# Mutating a minibinder against ribosomal RNA large subunit methyltransferase H

The target is ribosomal RNA large subunit methyltransferase H from Pseudomonadota: MKLRIISVGHKMPDWVQSACTEYTKRMPREMNVEIVEIKPDKRASGKNAEAVQEAEAKRILEAAGRDYLVALDEHGQEVTTLQLADKMRGWMESGRDVSLVIGGADGLHDSLKHKADWLWSLSKLTMPHGMVRVMLSEQLYRGLSVINNHPYHRE

The starting binder has 64 residues: GKLDEEDREMREFLAEFAKYIYKLAKKSGGNPDMIRSFYNVYMHLRRLLEKRMLEEEEEEEEEQ

Folding the sequences together gives this model.
Amino acid sequence: MKLRIISVGHKMPDWVQSACTEYTKRMPREMNVEIVEIKPDKRASGKNAEAVQEAEAKRILEAAGRDYLVALDEHGQEVTTLQLADKMRGWMESGRDVSLVIGGADGLHDSLKHKADWLWSLSKLTMPHGMVRVMLSEQLYRGLSVINNHPYHRE
Amino acid sequence: GKLDEEDREMREFLAEFAKYIYKLAKKSGGNPDMIRSFYNVYMHLRRLLEKRMLEEEEEEEEEQ
């Protein structure tokens, strides 16, 4: 099965990408991670935020296809590392590909959140630009390390 | 140079990371697992920057 990190936003600096790769390269073939970048729907001043969100949601859903859909949302569910590992074990058992979605500057459209199979909060405190992707990459590896009983999860 | 600009960008990102971790640690009801993860990522990136700087110094010494 495959994990897709679908990220709406401006292109990250190369060294930010390298930081993500340090974690994603440790993921096994059975749970491989790829990052899919979606260009933000930037409009002139006065553009309705919902219209921007809706346009981005259409492209996100096209990229996600029929995957199990995880929306990253600060109002979503916070989990412990063990709870994350339980979620990931379920994904592995189902064999279904998973799309994990990071919204653009205006956030995710409500229709996408309602379609999501899981709303996940990494933090209730809003993260600086670029940090969400790096932390998500690390969290996926940390969850895997619990499943595999690798000492990383105790660090 | 290009390397100097990249090092500056990494330092600025790390500074944002440190500020964020500090804010998380001060909030009551913070997620300890997540704070631990932020700290580990911060330390990993800091080690990466230190390694890049050391390699750059070694290359400059060999060229002189």

Two binder helices cover the site. Helix 1 runs from target Trp15, past Gly130 and Met131, to the target loop spanning Leu122 to Pro128. Helix 2 starts near target Thr81, crosses Met135 and a polar patch of Glu138, Gln139 and Arg142, and reaches the target helix bearing Ala19, Glu22 and Tyr23.

All structures and effects on binding here are computational predictions, not measurements. Each mutant is built on the working design, meaning the best binder so far, and compared with it.

## 1. F38V

The F38V mutant is predicted to bind tighter than the starting design. On helix 2, binder Phe38 lies against target Met127, Met131 and Met135, whereas the smaller valine reaches only Met135. Elsewhere, binder Phe13 picks up target Val134, and binder Asn31 moves its hydrogen bond from the target's Val79 backbone to Glu78.

The ring may crowd this methionine patch, so that a compact hydrophobic residue lets the helices settle better. F38V is carried forward.

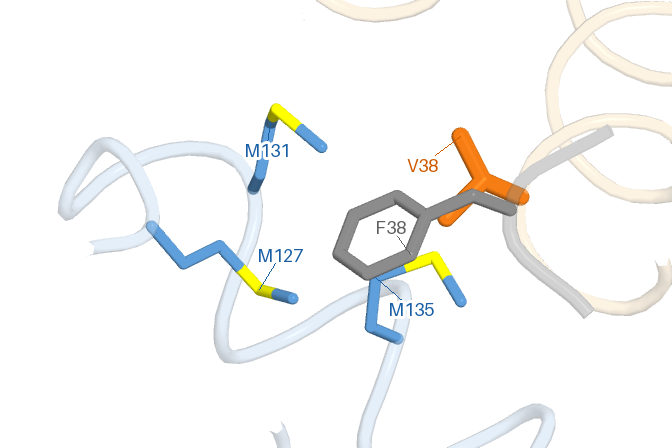
F38V beside target Met127, Met131 and Met135, with the old side chain gray, the new one orange and target residues blue. Here and below, any dashes link polar atoms that lie close in one sampled model; the text goes by what most predictions agree on, which may be fewer bonds.

## 2. N40H

What N40H produces in the model is essentially unaltered binding. Binder Asn40 on helix 2 only grazes target Tyr23, Arg142, Tyr152 and Glu155. Histidine rests against both tyrosines and hydrogen-bonds to them, as a polar ring can. The contacts don't explain why this brings no gain, and Asn40 stays.

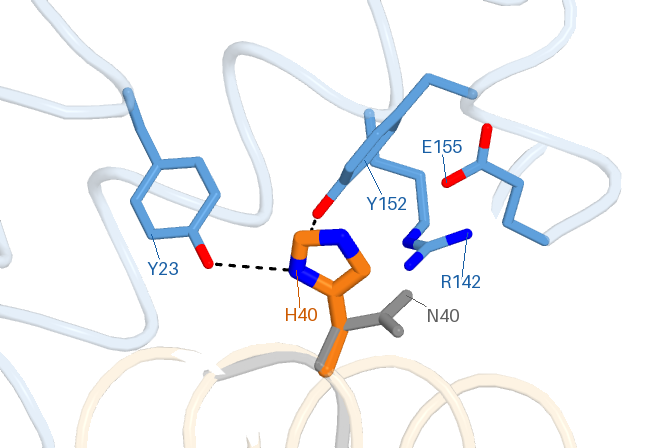
N40H with target Tyr23, Arg142, Tyr152 and Glu155.

## 3. M10L

With M10L on the binder, predicted affinity roughly matches the working design. Methionine and leucine both lean on target Trp15 from helix 1, so either hydrophobic chain seems adequate. Binder Phe13 gains target Val16 and binder Leu48 gains target Trp15, without evident benefit. The working design is unchanged.

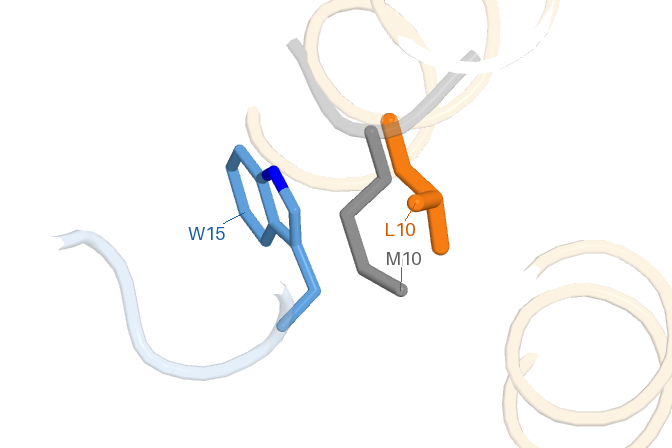
M10L next to target Trp15.

## 4. Y20Q

Against the working design, Y20Q is predicted to make a far poorer binder. Tyr20, on binder helix 1, spreads its ring over target Leu125, Thr126, Met127, Pro128 and Met131, and hydrogen-bonds to Ser123 and the Leu125 backbone.

Glutamine keeps target Leu125 and Met131 and finds the Thr126 backbone, but gives up the original hydrogen bonds and much of the packing. This loop appears to need a broad ring with a polar tip. Tyr20 stays.

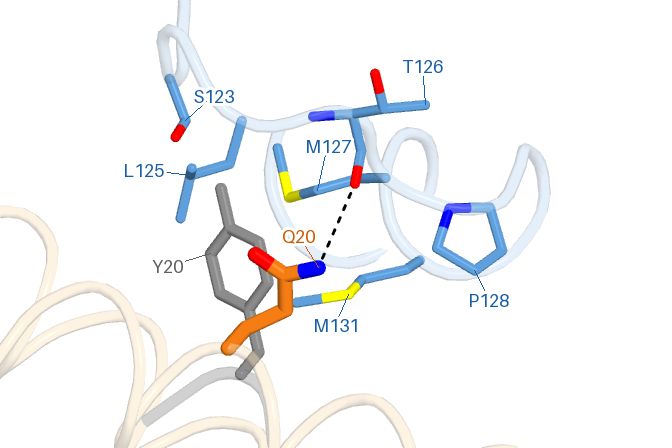
Y20Q among target Ser123, Leu125 to Pro128, and Met131.

## 5. E6L+R36I+V38A

Introducing E6L+R36I+V38A is expected to lower binding. Binder Arg36 on helix 2 lies along target Arg142 and Glu155 and hydrogen-bonds to the Glu155 backbone, while isoleucine hardly reaches Glu155. Binder Ala38 still meets target Met135, and binder position 6 only skims target Trp15 either way.

Losing the arginine's reach is a plausible cost, though alanine may also underfill position 38. The mutant is dropped.

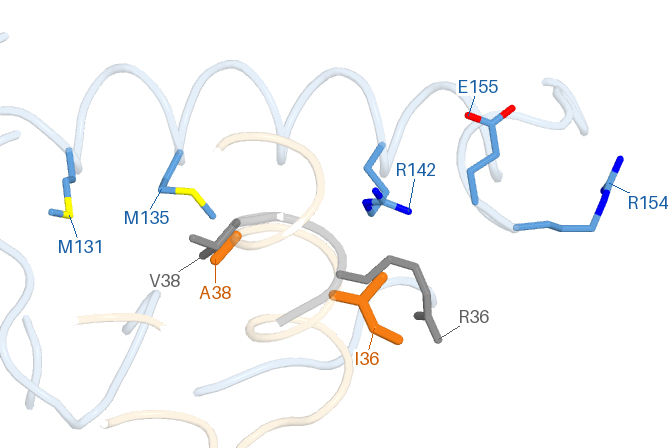
R36I and V38A with target Met131, Met135, Arg142, Arg154 and Glu155.

## 6. M10L+H44Y+L48Y

The M10L+H44Y+L48Y mutant is predicted to bind tighter than the working design. On helix 2, Tyr44 keeps the histidine's contacts with target Ala19 and Glu22 and adds Ser18, hydrogen-bonding to its side chain and backbone. Binder Tyr48 covers target Trp15 and Ser18, where leucine met Ala19. Binder Leu10 stays on target Trp15, and binder Asn40 gains a hydrogen bond to target Tyr152.

Since M10L alone is neutral, the tyrosines probably help by covering this partly polar helix, although neither is tested alone. All three mutations are carried forward.

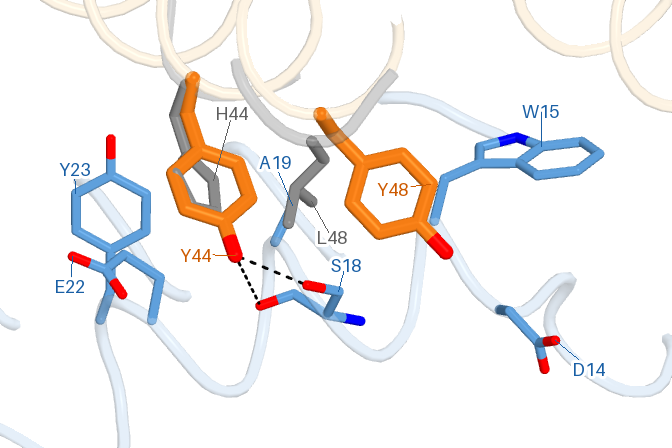
H44Y and L48Y along target Trp15, Ser18, Ala19 and Glu22.

## 7. E9I+F13Y+R36K

What E9I+F13Y+R36K produces is weaker predicted binding. Binder Phe13 on helix 1 bridges target Trp15, Val16, Gly130 and Met131. Tyrosine keeps only Trp15 and Gly130, perhaps because its hydroxyl fits poorly in a nonpolar niche.

Binder Ile9 largely loses the glutamate's contact with target Trp15, and Lys36 touches target Glu155 without arginine's backbone hydrogen bond. Any of these could contribute, and none is kept.

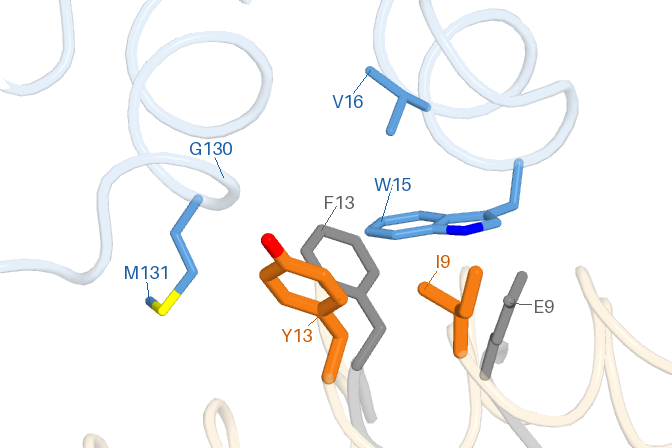
F13Y and E9I near target Trp15, Val16, Gly130 and Met131.

## 8. F13D+F17I+M34V

With F13D+F17I+M34V, computed affinity falls far below the working design. The mutant cannot be placed reliably on the target, so its contacts are unknown. It gives up binder Phe13 in the niche beside target Trp15, Phe17 against target Met131, and Met34 against target Leu122.

Burying a charged aspartate is probably costly, and shortening the other hydrophobic chains may compound that. The mutant is discarded.

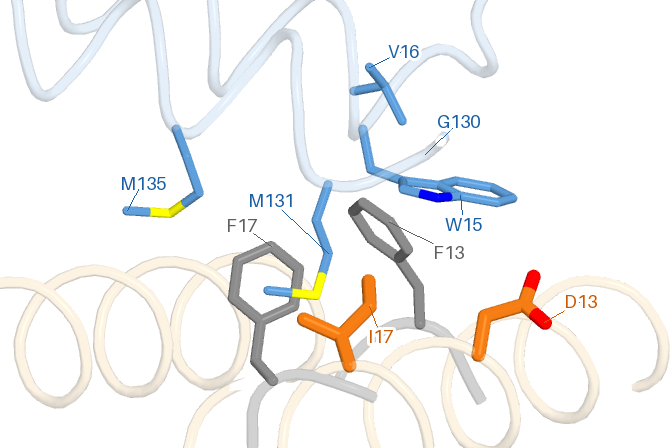
F13D and F17I laid onto the working design's pose, with target Trp15, Val16, Gly130, Met131 and Met135.

## 9. Y20K+V38L+Y44F

Y20K+V38L+Y44F is predicted to leave a poorer binder than the working design. Binder Lys20 retains only target Leu125 from the tyrosine's footprint. Binder Phe44 still covers target Ser18, Ala19 and Glu22, but has no hydroxyl for bonding to Ser18.

Binder Leu38 reaches target Leu125 as well as Met135, apparently too little to offset the losses. None of these is adopted.

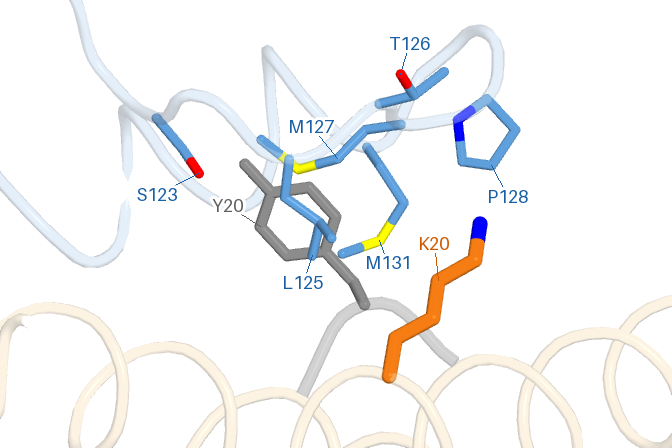
Y20K facing target Ser123, Leu125 to Pro128, and Met131.

## 10. Y20H+K23L+K27Q

Introducing Y20H+K23L+K27Q is expected to lower binding sharply. Binder His20 contacts only target Leu125 and loses the tyrosine's hydrogen bonds. Binder Leu23 remains at the fringe of that leucine, as lysine was, while Gln27 in the binder's loop moves against target Lys124.

Position 20 is the likeliest cause, since histidine is aromatic but probably too short to span the target loop. The working design stands.

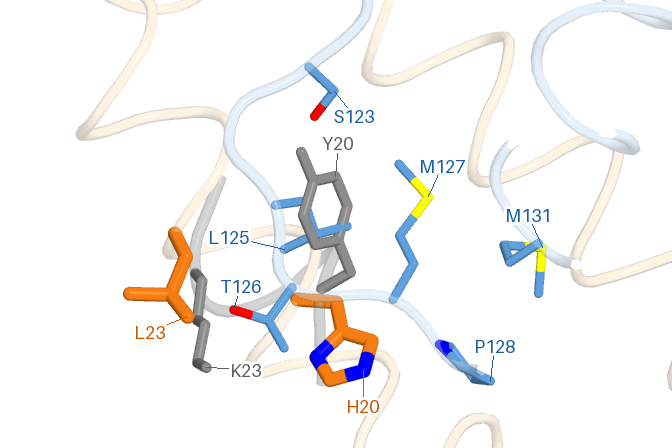
Y20H and K23L with target Ser123, Leu125 to Pro128, and Met131.

## 11. K27F+R36N+Y48F

The K27F+R36N+Y48F mutant is predicted to bind far more weakly than the working design. No trustworthy bound arrangement emerges, so only the old contacts offer clues. Binder Lys27 brushes target Lys124 and Leu125, Arg36 bonds to the target's Glu155 backbone, and Tyr48 covers target Trp15 and Ser18.

Asparagine may be too short to replace arginine, but the contacts don't account for so large a drop. The mutant is set aside.

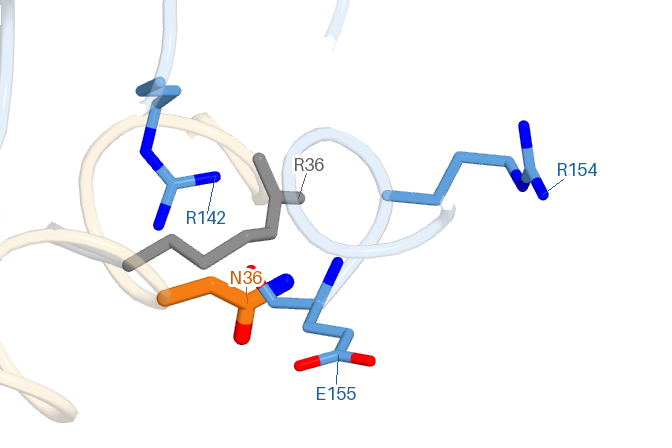
R36N laid onto the working design's pose, near target Arg142, Arg154 and Glu155.

## 12. M34T+Y44F+Y48V

What M34T+Y44F+Y48V produces is much weaker modelled binding. Binder Met34 sits against target Leu122, while threonine only skims that residue and its surroundings. Binder Phe44 keeps target Ala19 and Glu22 but loses Ser18, and Val48 scarcely reaches target Trp15.

The smaller side chains likely loosen helix 2 at both ends of its contact surface, though their effects cannot be separated. None is retained.

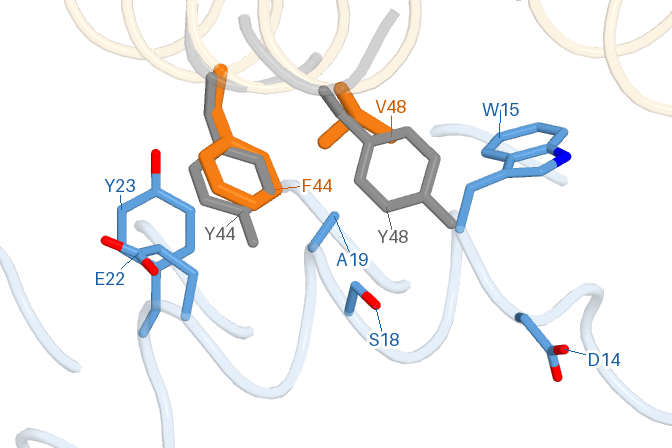
Y44F and Y48V along target Trp15, Ser18, Ala19 and Glu22.

## 13. F13M+F17E+D33I

With F13M+F17E+D33I on the binder, predicted affinity drops steeply. Binder Met13 holds target Trp15 and Met131 but loses Val16 and Gly130. Binder Glu17 finds no stable partner where phenylalanine met target Met131. At the start of helix 2, Ile33 loses the aspartate's hydrogen bonds to target Thr81.

Putting charge at a hydrophobic spot and a hydrophobe at a polar one plausibly hurts at both. The mutant is rejected.

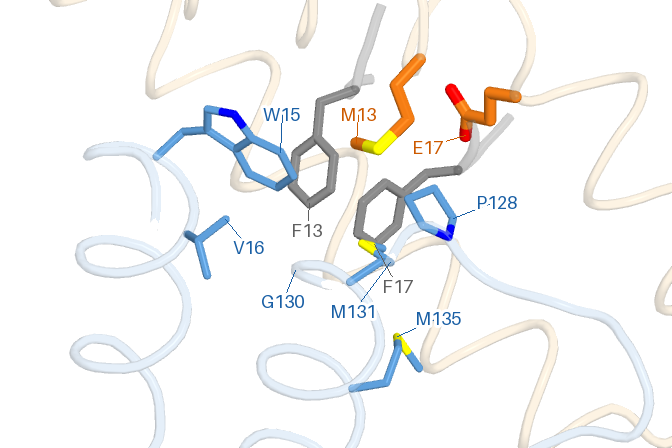
F13M and F17E with target Trp15, Val16, Pro128, Gly130, Met131 and Met135.

## 14. K27M

Against the working design, K27M is predicted to leave the binder about unchanged. Lys27 in the binder's loop has only glancing contact with target Lys124 and Leu125, and methionine settles against Leu125. That is a reasonable hydrophobic pairing, but perhaps too peripheral to matter. Lys27 stays.

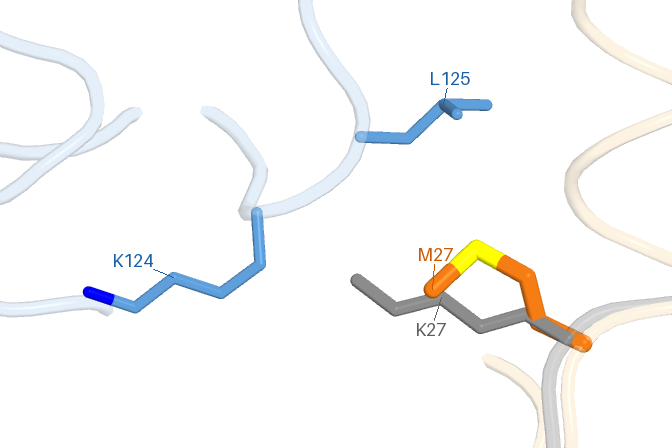
K27M beside target Lys124 and Leu125.

## 15. F13M+Y20M+L45I

Introducing F13M+Y20M+L45I is expected to lower binding greatly. Binder Met20 touches target Leu125 and Met127 without the tyrosine's hydrogen bonds, and binder Met13 keeps only target Trp15. Binder Ile45 meets that tryptophan just as leucine does.

Flexible hydrophobic chains seem poor substitutes for the flat rings on helix 1. These mutations are left behind.

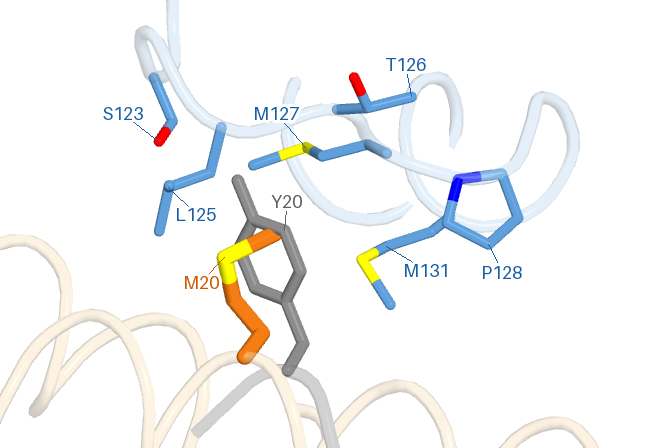
Y20M among target Ser123, Leu125 to Pro128, and Met131.

## 16. Y20K

The Y20K mutant is predicted to bind far more weakly than the working design. Lysine hydrogen-bonds to the target's Thr126 backbone but loses the tyrosine's packing and original bonds. Binder Glu6, Glu9 and Phe13 also lose target Trp15, suggesting that Tyr20 positions the whole of helix 1.

Here the cost belongs to Y20K alone. The drop is milder in mutant 9, so the accompanying mutations there may partly compensate. Tyr20 stays.

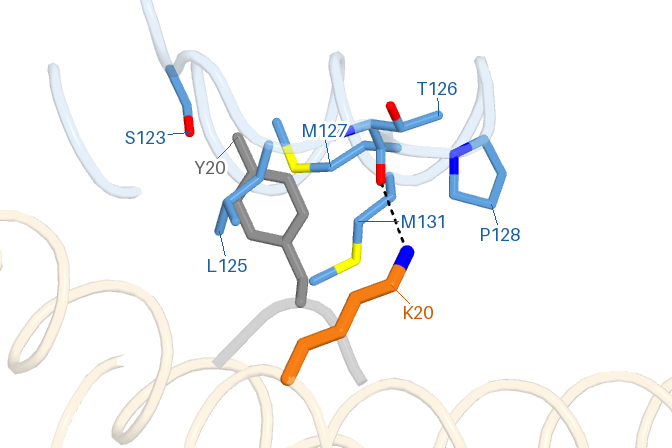
Y20K with target Ser123, Leu125 to Pro128, and Met131.

## The final design and what the target wants

The best design carries M10L+F38V+H44Y+L48Y and is predicted to bind far better than the start, with a confidently modelled interface: GKLDEEDRELREFLAEFAKYIYKLAKKSGGNPDMIRSVYNVYMYLRRYLEKRMLEEEEEEEEEQ

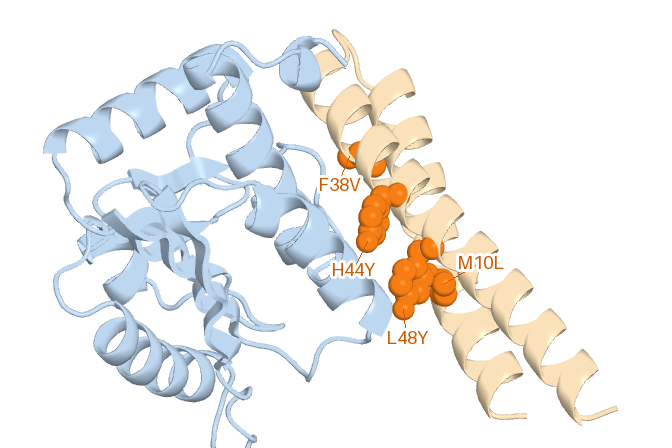
The final complex, with the target pale blue, the binder pale orange and side chains that differ from the start as orange spheres.

On helix 1, the predictions most clearly favor tyrosine at position 20, providing ring packing and hydrogen bonds to the target loop around Leu125. Every mutant replacing it fares worse. They also favor phenylalanines at binder positions 13 and 17 against target Met131, though that evidence comes from combined mutations. Binder position 10 accepts leucine or methionine.

On helix 2, they favor compact valine at 38 against target Met135, and tyrosines at 44 and 48, taken together, around target Ser18. The best design also keeps binder Asp33 bonded to target Thr81, Met34 against target Leu122 and Arg36 reaching target Glu155. Binder Ser37 bonds to the target's polar patch and Val41 sits against target Met135, but neither is varied.

The predictions argue against removing the helix 1 rings, placing charge against the hydrophobic patch, restoring phenylalanine at 38, or trimming helix 2's long contact residues together. Extra contacts from binder Met27 or His40 bring no predicted gain.